# Nanobody design against a glyoxalase-related protein

The target was the glyoxalase-related protein domain-containing protein from Ketogulonicigenium vulgare.

Target sequence: MARIDHLKTEARALRAQNPHLTHSAALESVAQSHGYRDWNTASADAQRPLELGAPVAGHYLGHAFTGRLLDVQTLDASGRQRLTVQFDTPIDVVESQHFSAYRQRATATVEANGVSPARLGNGTPQMQIWRDSRRM

Starting nanobody, numbered sequentially along the chain: QVQLVESGGGLVQAGGSLRLSCAASRSIGGFLQVGWYRQAPGKQRELVADILDNGSTYYADSVKGRFTIARDNAKNTAYLQMNSLKPEDTAVYYCNALIDGVELLDLWGQGTQVTVSS

Here is the predicted structure of the unmutated complex.
């Protein structure tokens, strides 16, 4: 699931710093550092819908963020949600070397996996969001 | 749902002018930012001109003084006025827009060909 991909990225970084760790051991270690018992529990949690007030992290318009959910609307039975995120640090939403426009919050529609169907010009999602379990 | 539709390209002799248009297919809350890009065969896509909702503009050095970017929010349209065209301006021109609204939309047009003959 795309929500779990950030933990997979952490595990790859951990292995780069600790080359004697197996892939499986790195995944388990990362899951435990985020407060999960094991990788299977982290994977199962990644399938759960995001809830109002949850601490979240992700990327919006190509920018990494942390924040909280201010609003959550379930749109249909497939698990699509419309989310409003309050960012901890404002995001410059203008993709230009020459201009800036900062926003403290954003609304986006995501599939059940936390990935928006809306895409940037380079094909990456406009929003990718997951539960920030380290702050739970 | 919302698409950017480019028009105004074509064949023109050197020294001529063209006006490119980039129109939203539906009524929108406004353009937060519009950029015009171009890509010539065998070259990388380059930013030509940029305009922000507050009217601030940027132009690449190769087009300063010849090209003017503008927008008309009442028509949901952005323009690139291209004067004193040179064969080096031959490219596919693309508009990119960040459209303001409840959810921001980052959209690209499909491109319009500009060919400048000597």
């Amino acid at each position: 699931m795309a929500r779990i991909d950030h933990l997979k990225t952490e595990a790859r970084a951990l292995r780069a710093q600790n080359p004697h760790l197996t892939h499986s051991a790195a995944l388990e270690s990362v899951a435990q550092s985020h407060g999960y018992r094991d990788w299977n529990t982290a994977s199962a949690d990644a399938q759960r819908p995001l809830e109002l007030g949850a601490p979240v992290a992700g990327h919006y318009l190509g920018h990494a963020f942390t924040g909280r959910l201010l609003d959550v609307q379930t749109l249909d039975a497939s698990g699509r949600q419309r989310l409003t995120v309050q960012f901890d640090t404002p995001i410059d939403v203008v993709e230009s070397q020459h201009f800036s426009a900062y926003r403290q919050r954003a609304t986006a529609t995501v599939e059940a996996n936390g990935v928006s169907p809306a895409r940037l010009g380079n094909g990456t999602p406009q929003m990718q969001i997951w539960r920030d379990s380290r702050r739970m | 749902q919302v698409q950017l539709v480019e028009s105004g390209g074509g064949l023109v002799q050197a020294g001529g002018s063209l006006r490119l248009s980039c129109a939203a297919s539906r009524s929108i809350g406004g353009f937060l930012q519009v950029g015009w890009y171009r890509q010539a065969p065998g070259k990388q896509r380059e930013l030509v001109a940029d305009i922000l909702d507050n009217g601030s503009t940027y132009y690449a050095d190769s087009v300063k003084g010849r090209f003017t970017i503008a927008r008309d929010n009442a028509k949901n349209t952005a323009y690139l006025q291209m004067n004193s065209l040179k064969p080096e301006d031959t490219a596919v021109y693309y508009c990119n827009a960040l459209i303001d609204g409840v959810e921001l939309l980052d959209l690209w047009g499909q491109g319009t060909q500009v060919t400048v003959s000597s």

Nothing here was measured: every structure and every effect on binding was a computational prediction.

## 1. Leu52→Ile

Were the binder to take on Leu52→Ile, the prediction went, binding would stay about the same. In CDR2, leucine had rested against the target's Val94 and Phe99, while isoleucine kept only Phe99. An equally large hydrophobic side chain was apparently enough, and the starting design remained our baseline.

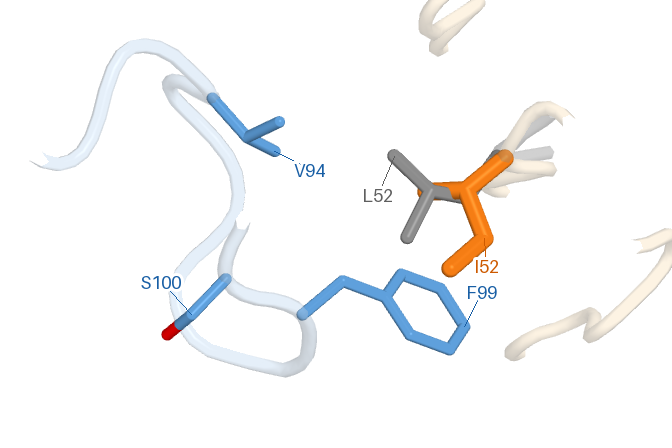
Leu52→Ile beside target Val94 and Phe99, with the old side chain gray, the new one orange and target residues blue. Dashes in these pictures mark polar contacts in a single prediction; the description keeps to bonds found in a majority of the models.

## 2. Leu98→Gln

Provided Leu98→Gln was present, the binder's predicted hold loosened sharply. This CDR3 leucine had lain against the target's Val93 and Val94, and the variant could not be placed reliably. Two valines offer an amide no side-chain hydrogen bonds, which probably explained the cost.

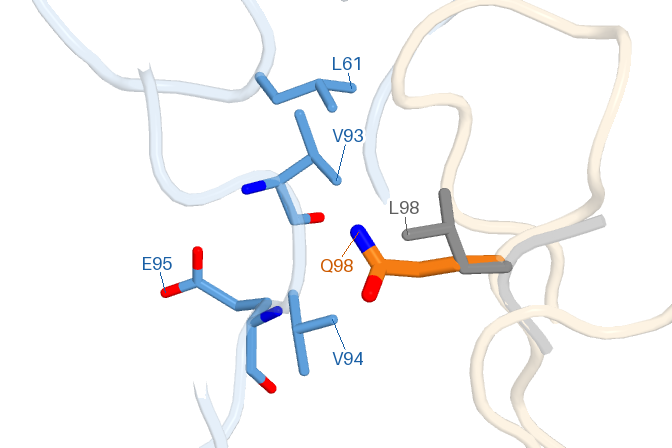
Leu98→Gln near target Val93 and Val94, overlaid on the earlier pose.

## 3. Asp50→Asn and Tyr58→Leu

Asp50→Asn with Tyr58→Leu: a far worse binder, by prediction. In CDR2, Asp50 had hydrogen-bonded to the target's Ser96 and touched Phe99, while Tyr58 had met His98 and Phe99. No dependable pose emerged. A charge and a ring had gone together, so we could blame neither alone.

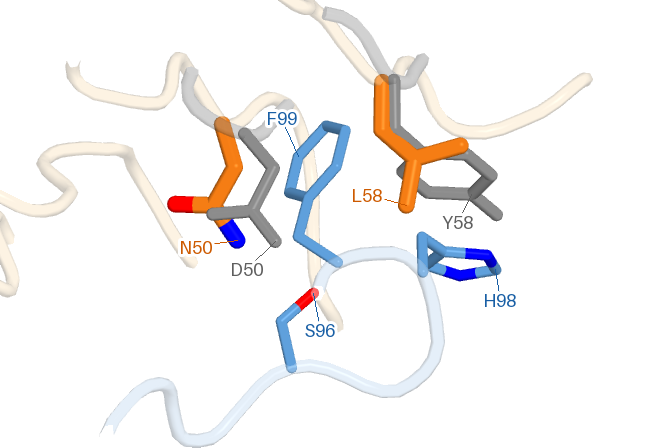
Asp50→Asn and Tyr58→Leu with target Ser96, His98 and Phe99, overlaid on the earlier pose.

## 4. Tyr58→Thr

Next came Tyr58→Thr, and the computed verdict was strongly detrimental. The binder's placement again became uncertain, this time from a single change. Threonine was probably too short to replace a broad ring against the target's His98 and Phe99. Losing that ring might also have hurt in round 3.

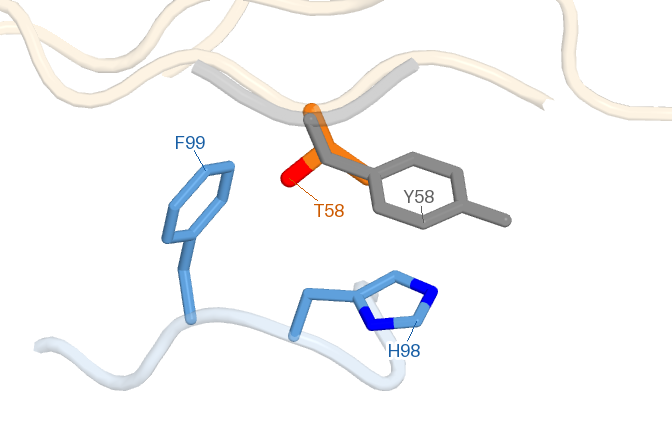
Tyr58→Thr beside target His98 and Phe99, overlaid on the earlier pose.

## 5. Gly101→Ala

Gly101→Ala in the binder greatly weakened predicted binding. This CDR3 glycine had made no steady contact with the target, yet one added methyl group left the pose in doubt. The contacts offered no explanation. Glycine can adopt backbone angles that other residues resist, and the loop may have needed them.

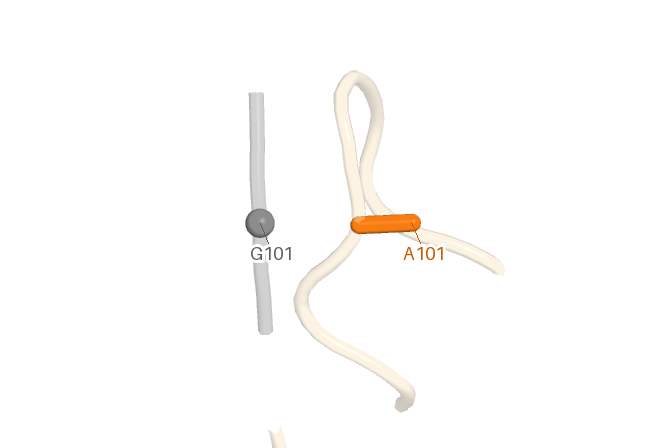
Gly101→Ala, with no target residue near enough to draw.

## 6. Gly101→Val

Were the binder to carry Gly101→Val instead, the expected result would be a large loss of binding. Again there was no trustworthy pose and no lost contact to blame. Both a small and a branched replacement had now fared badly, consistent with a role for glycine in shaping CDR3.

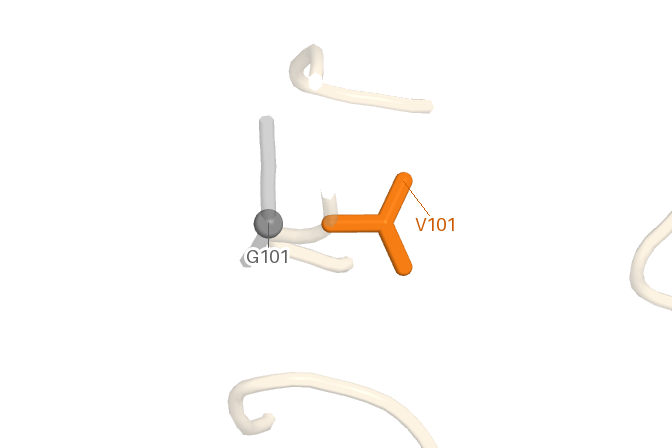
Gly101→Val, with no target residue within drawing range.

## 7. Gln33→Glu and Thr57→Ser

With Gln33→Glu and Thr57→Ser present, the modelled hold slackened severely. Gln33, in CDR1, had leaned on the target's Val94, while Thr57, in CDR2, had only grazed Phe99. The variant found no convincing placement. A negative charge beside a nonpolar valine was a plausible cause, but the changes were never separated.

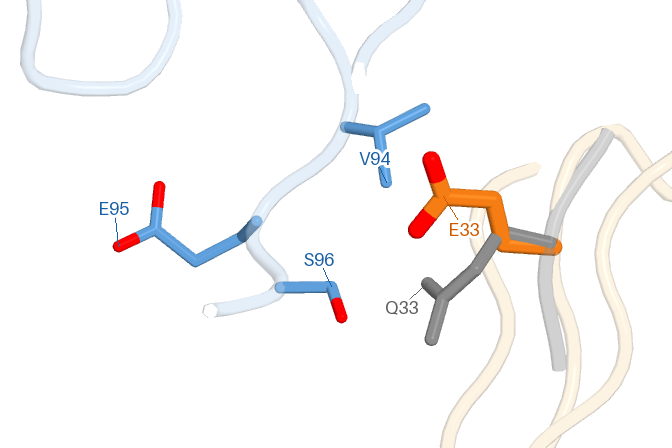
Gln33→Glu near target Val94, Glu95 and Ser96, overlaid on the earlier pose.

## 8. Glu103→Val

Glu103→Val: a much poorer binder, as computed. This CDR3 glutamate had formed a salt bridge with the target's Arg82, lain along Thr107, Ala108 and Thr109, and hydrogen-bonded to both the backbone and side chain of Thr109. Valine could supply none of those polar bonds, which likely explained why no reliable pose remained.

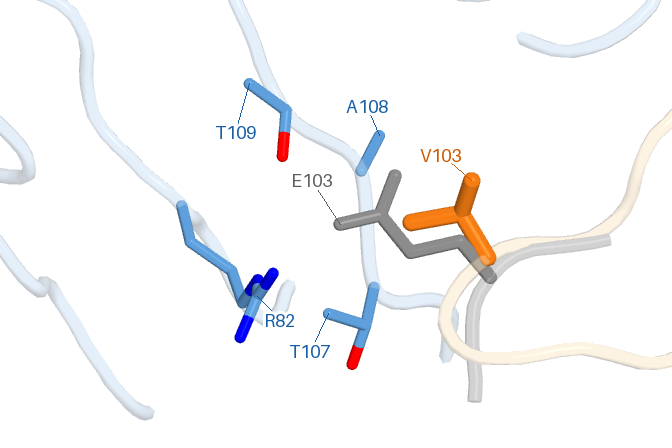
Glu103→Val with target Arg82, Thr107, Ala108 and Thr109, overlaid on the earlier pose.

## 9. Leu104→Met and Asp106→Leu

We came to Leu104→Met with Asp106→Leu, and the predicted verdict was detrimental. In CDR3, Leu104 had touched the target's Val93 and Arg103, and Asp106 had touched Leu120. Both had hydrogen-bonded through their backbones to target Gln126. The new side chains may have disturbed that arrangement, but the pose was uncertain and neither change was isolated.

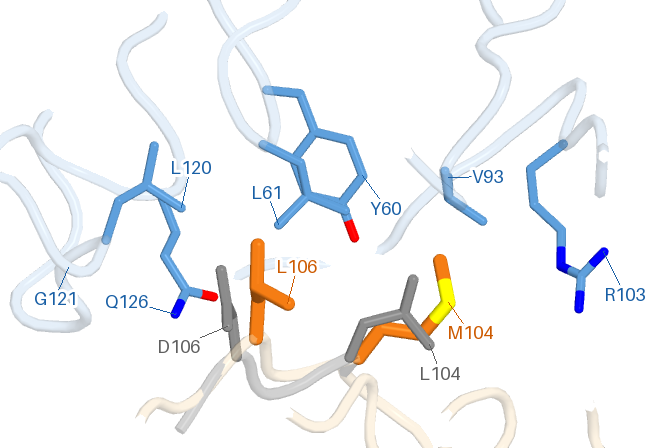
Leu104→Met and Asp106→Leu among target Val93, Arg103, Leu120 and Gln126.

## 10. Glu103→Asp

Glu103→Asp in the binder markedly weakened modelled binding. Aspartate kept the charge on a side chain one carbon shorter, yet the pose became unreliable, as with valine. Bridging the target's Arg82 and Thr109 therefore seemed to demand reach as well as charge. The baseline was still the starting design.

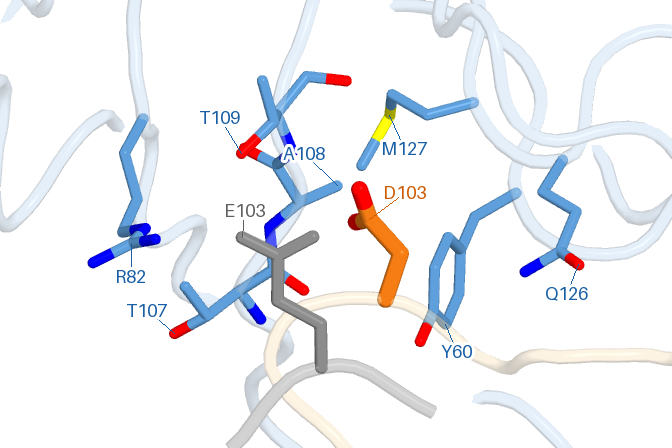
Glu103→Asp near target Arg82 and Thr109, overlaid on the earlier pose.

## 11. Asp100→Glu

Were the binder to adopt Asp100→Glu, the predicted result would be improved binding. Both acids at this CDR3 position formed a salt bridge with the target's Arg103, and the binder's Leu104 lost its contact with that arginine. No new contact explained the gain, though the longer side chain may have allowed better bridge geometry. Glu100 entered the baseline.

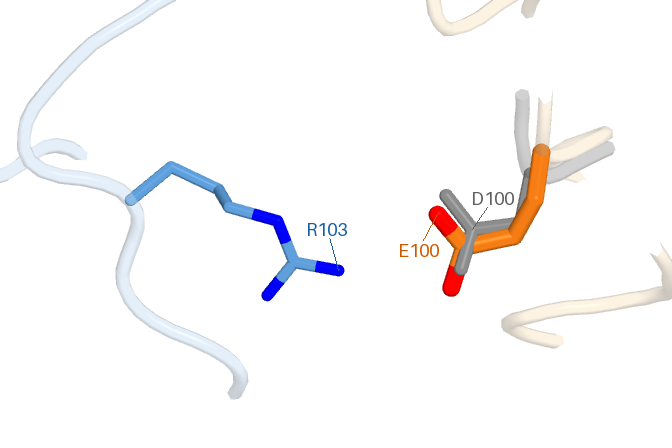
Asp100→Glu beside target Arg103.

## 12. Leu52→Ile and Leu105→Phe

Provided Leu52→Ile and Leu105→Phe were both present, the computed hold tightened. Binder position 52 met the target's Phe99 before and after. In CDR3, Leu105 had only brushed target Ala118 and Gln126, whereas phenylalanine settled against Ala118. Round 1 suggested that isoleucine contributed little, pointing toward the ring, but Phe105 was never tried alone. Both changes were carried forward.

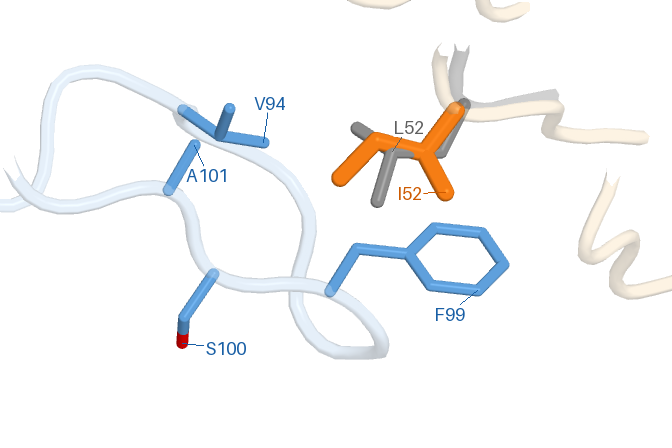
Leu52→Ile near target Val94, Phe99 and Ala101.

## 13. Asp50→Tyr and Val102→Leu

Asp50→Tyr with Val102→Leu: a far weaker binder, according to the prediction. Asp50 had supplied the hydrogen bond to the target's Ser96, and Val102, in CDR3, had rested on target Thr107. Both replacements were larger, and the variant had no credible pose. Crowding or a lost hydrogen bond could have been responsible, so the baseline stood.

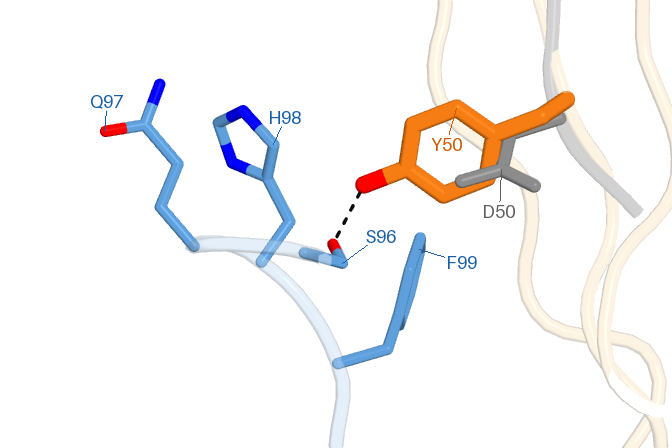
Asp50→Tyr beside target Ser96, His98 and Phe99.

## 14. Ile52→Phe and Leu104→Tyr

For Ile52→Phe with Leu104→Tyr, the modelled verdict was heavily detrimental. Ile52 had sat against the target's Phe99, and Leu104 against Val93 with its backbone bonded to Gln126. With rings at both positions, the placement was doubtful. One or both sites may have lacked room, and neither change was kept.

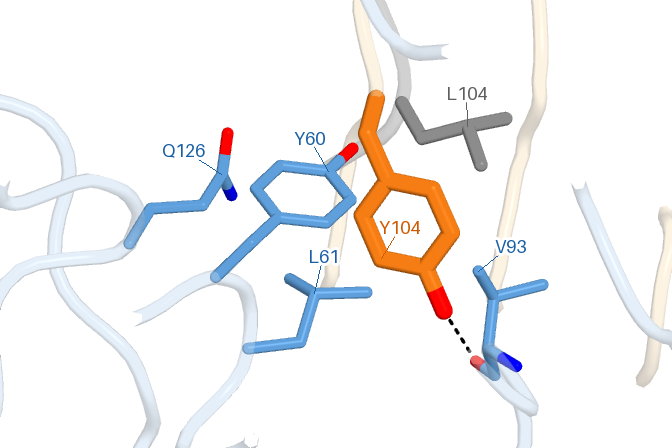
Leu104→Tyr among target Tyr60, Leu61, Val93 and Gln126.

## 15. Asp106→Tyr

Asp106→Tyr in the binder weakened predicted binding. Tyrosine preserved the contact with the target's Leu120 and the backbone bond to Gln126. It also reached target Glu95, touching it and hydrogen-bonding to its backbone. Meanwhile, the binder's Leu32 lost contact with target Ala101. The ring may have shifted the fit, though the contacts did not settle the cause. Added contacts had not guaranteed a gain, and Asp106 stayed.

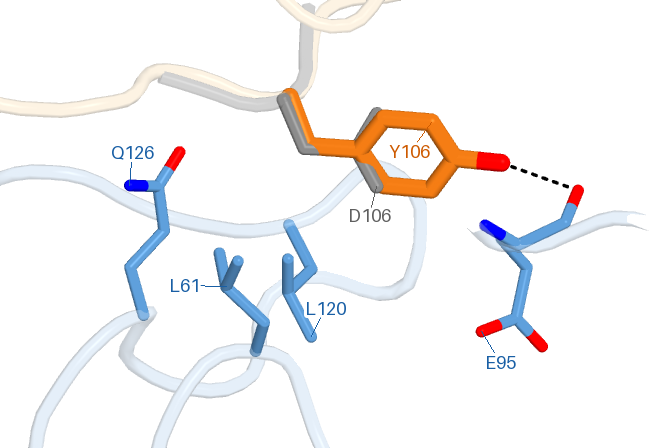
Asp106→Tyr with target Glu95, Leu120 and Gln126.

## 16. Gln33→Tyr

Were the binder to take on Gln33→Tyr, the expected result would be stronger binding. Glutamine had touched only the target's Val94, while tyrosine covered both Val94 and Ser96. The binder's Ile52 also gained contact with Val94. A broad, uncharged ring probably filled this part of the interface more fully, and it joined the baseline.

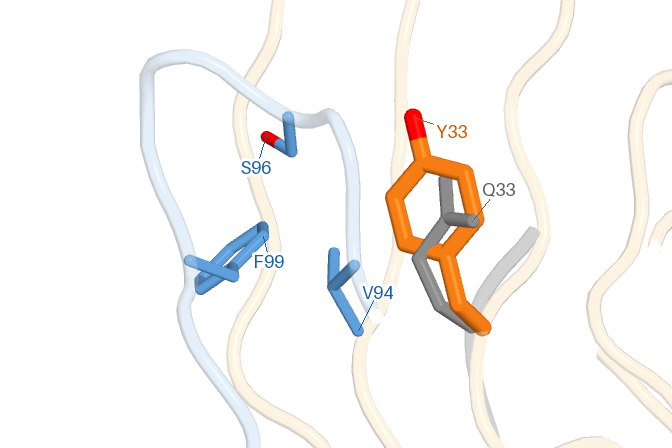
Gln33→Tyr beside target Val94, Ser96 and Phe99.

## What the predictions favored

The best design combined Gln33→Tyr, Leu52→Ile, Asp100→Glu and Leu105→Phe. Its predicted binding was far better than that of the starting design, and its interface was modelled with confidence.

Final sequence: QVQLVESGGGLVQAGGSLRLSCAASRSIGGFLYVGWYRQAPGKQRELVADIIDNGSTYYADSVKGRFTIARDNAKNTAYLQMNSLKPEDTAVYYCNALIEGVELFDLWGQGTQVTVSS

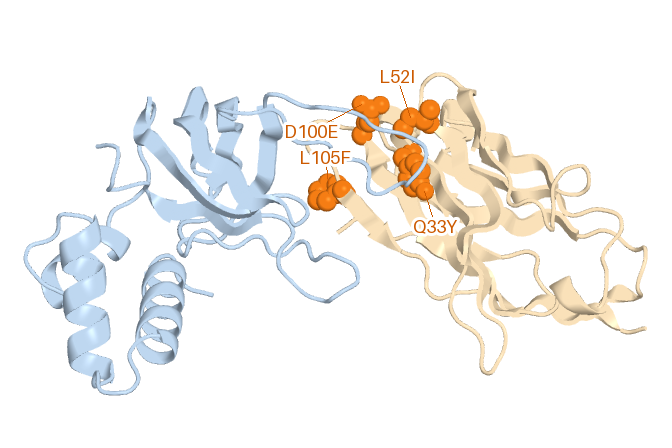
The final complex, with the target pale blue, the binder pale orange and the changed side chains as orange spheres.

Along the target's loop from Val93 to Phe99, the predictions favored hydrophobic and aromatic cover. That meant binder Leu98 and Leu104 on Val93, Tyr33 on Val94 and Ser96, isoleucine or leucine at 52 on Phe99, and Tyr58 on His98 and Phe99. The binder's Asp50 added a hydrogen bond to target Ser96.

For the target's arginines, they favored long acidic side chains: binder Glu100 for Arg103, and binder Glu103 for Arg82 and the neighboring Thr109. Further along CDR3, the best design placed Phe105 on target Ala118 and Asp106 on target Leu120, with the backbones of binder residues 104 and 106 bonded to target Gln126.

The predictions argued against replacing the binder's Gly101, shortening Glu103, making Leu98 polar, shrinking Tyr58 or putting tyrosine at 106. Replacing Asp50 or Leu104, enlarging residues 52 or 102, and placing an acid at 33 also looked risky, although that evidence came only from paired changes.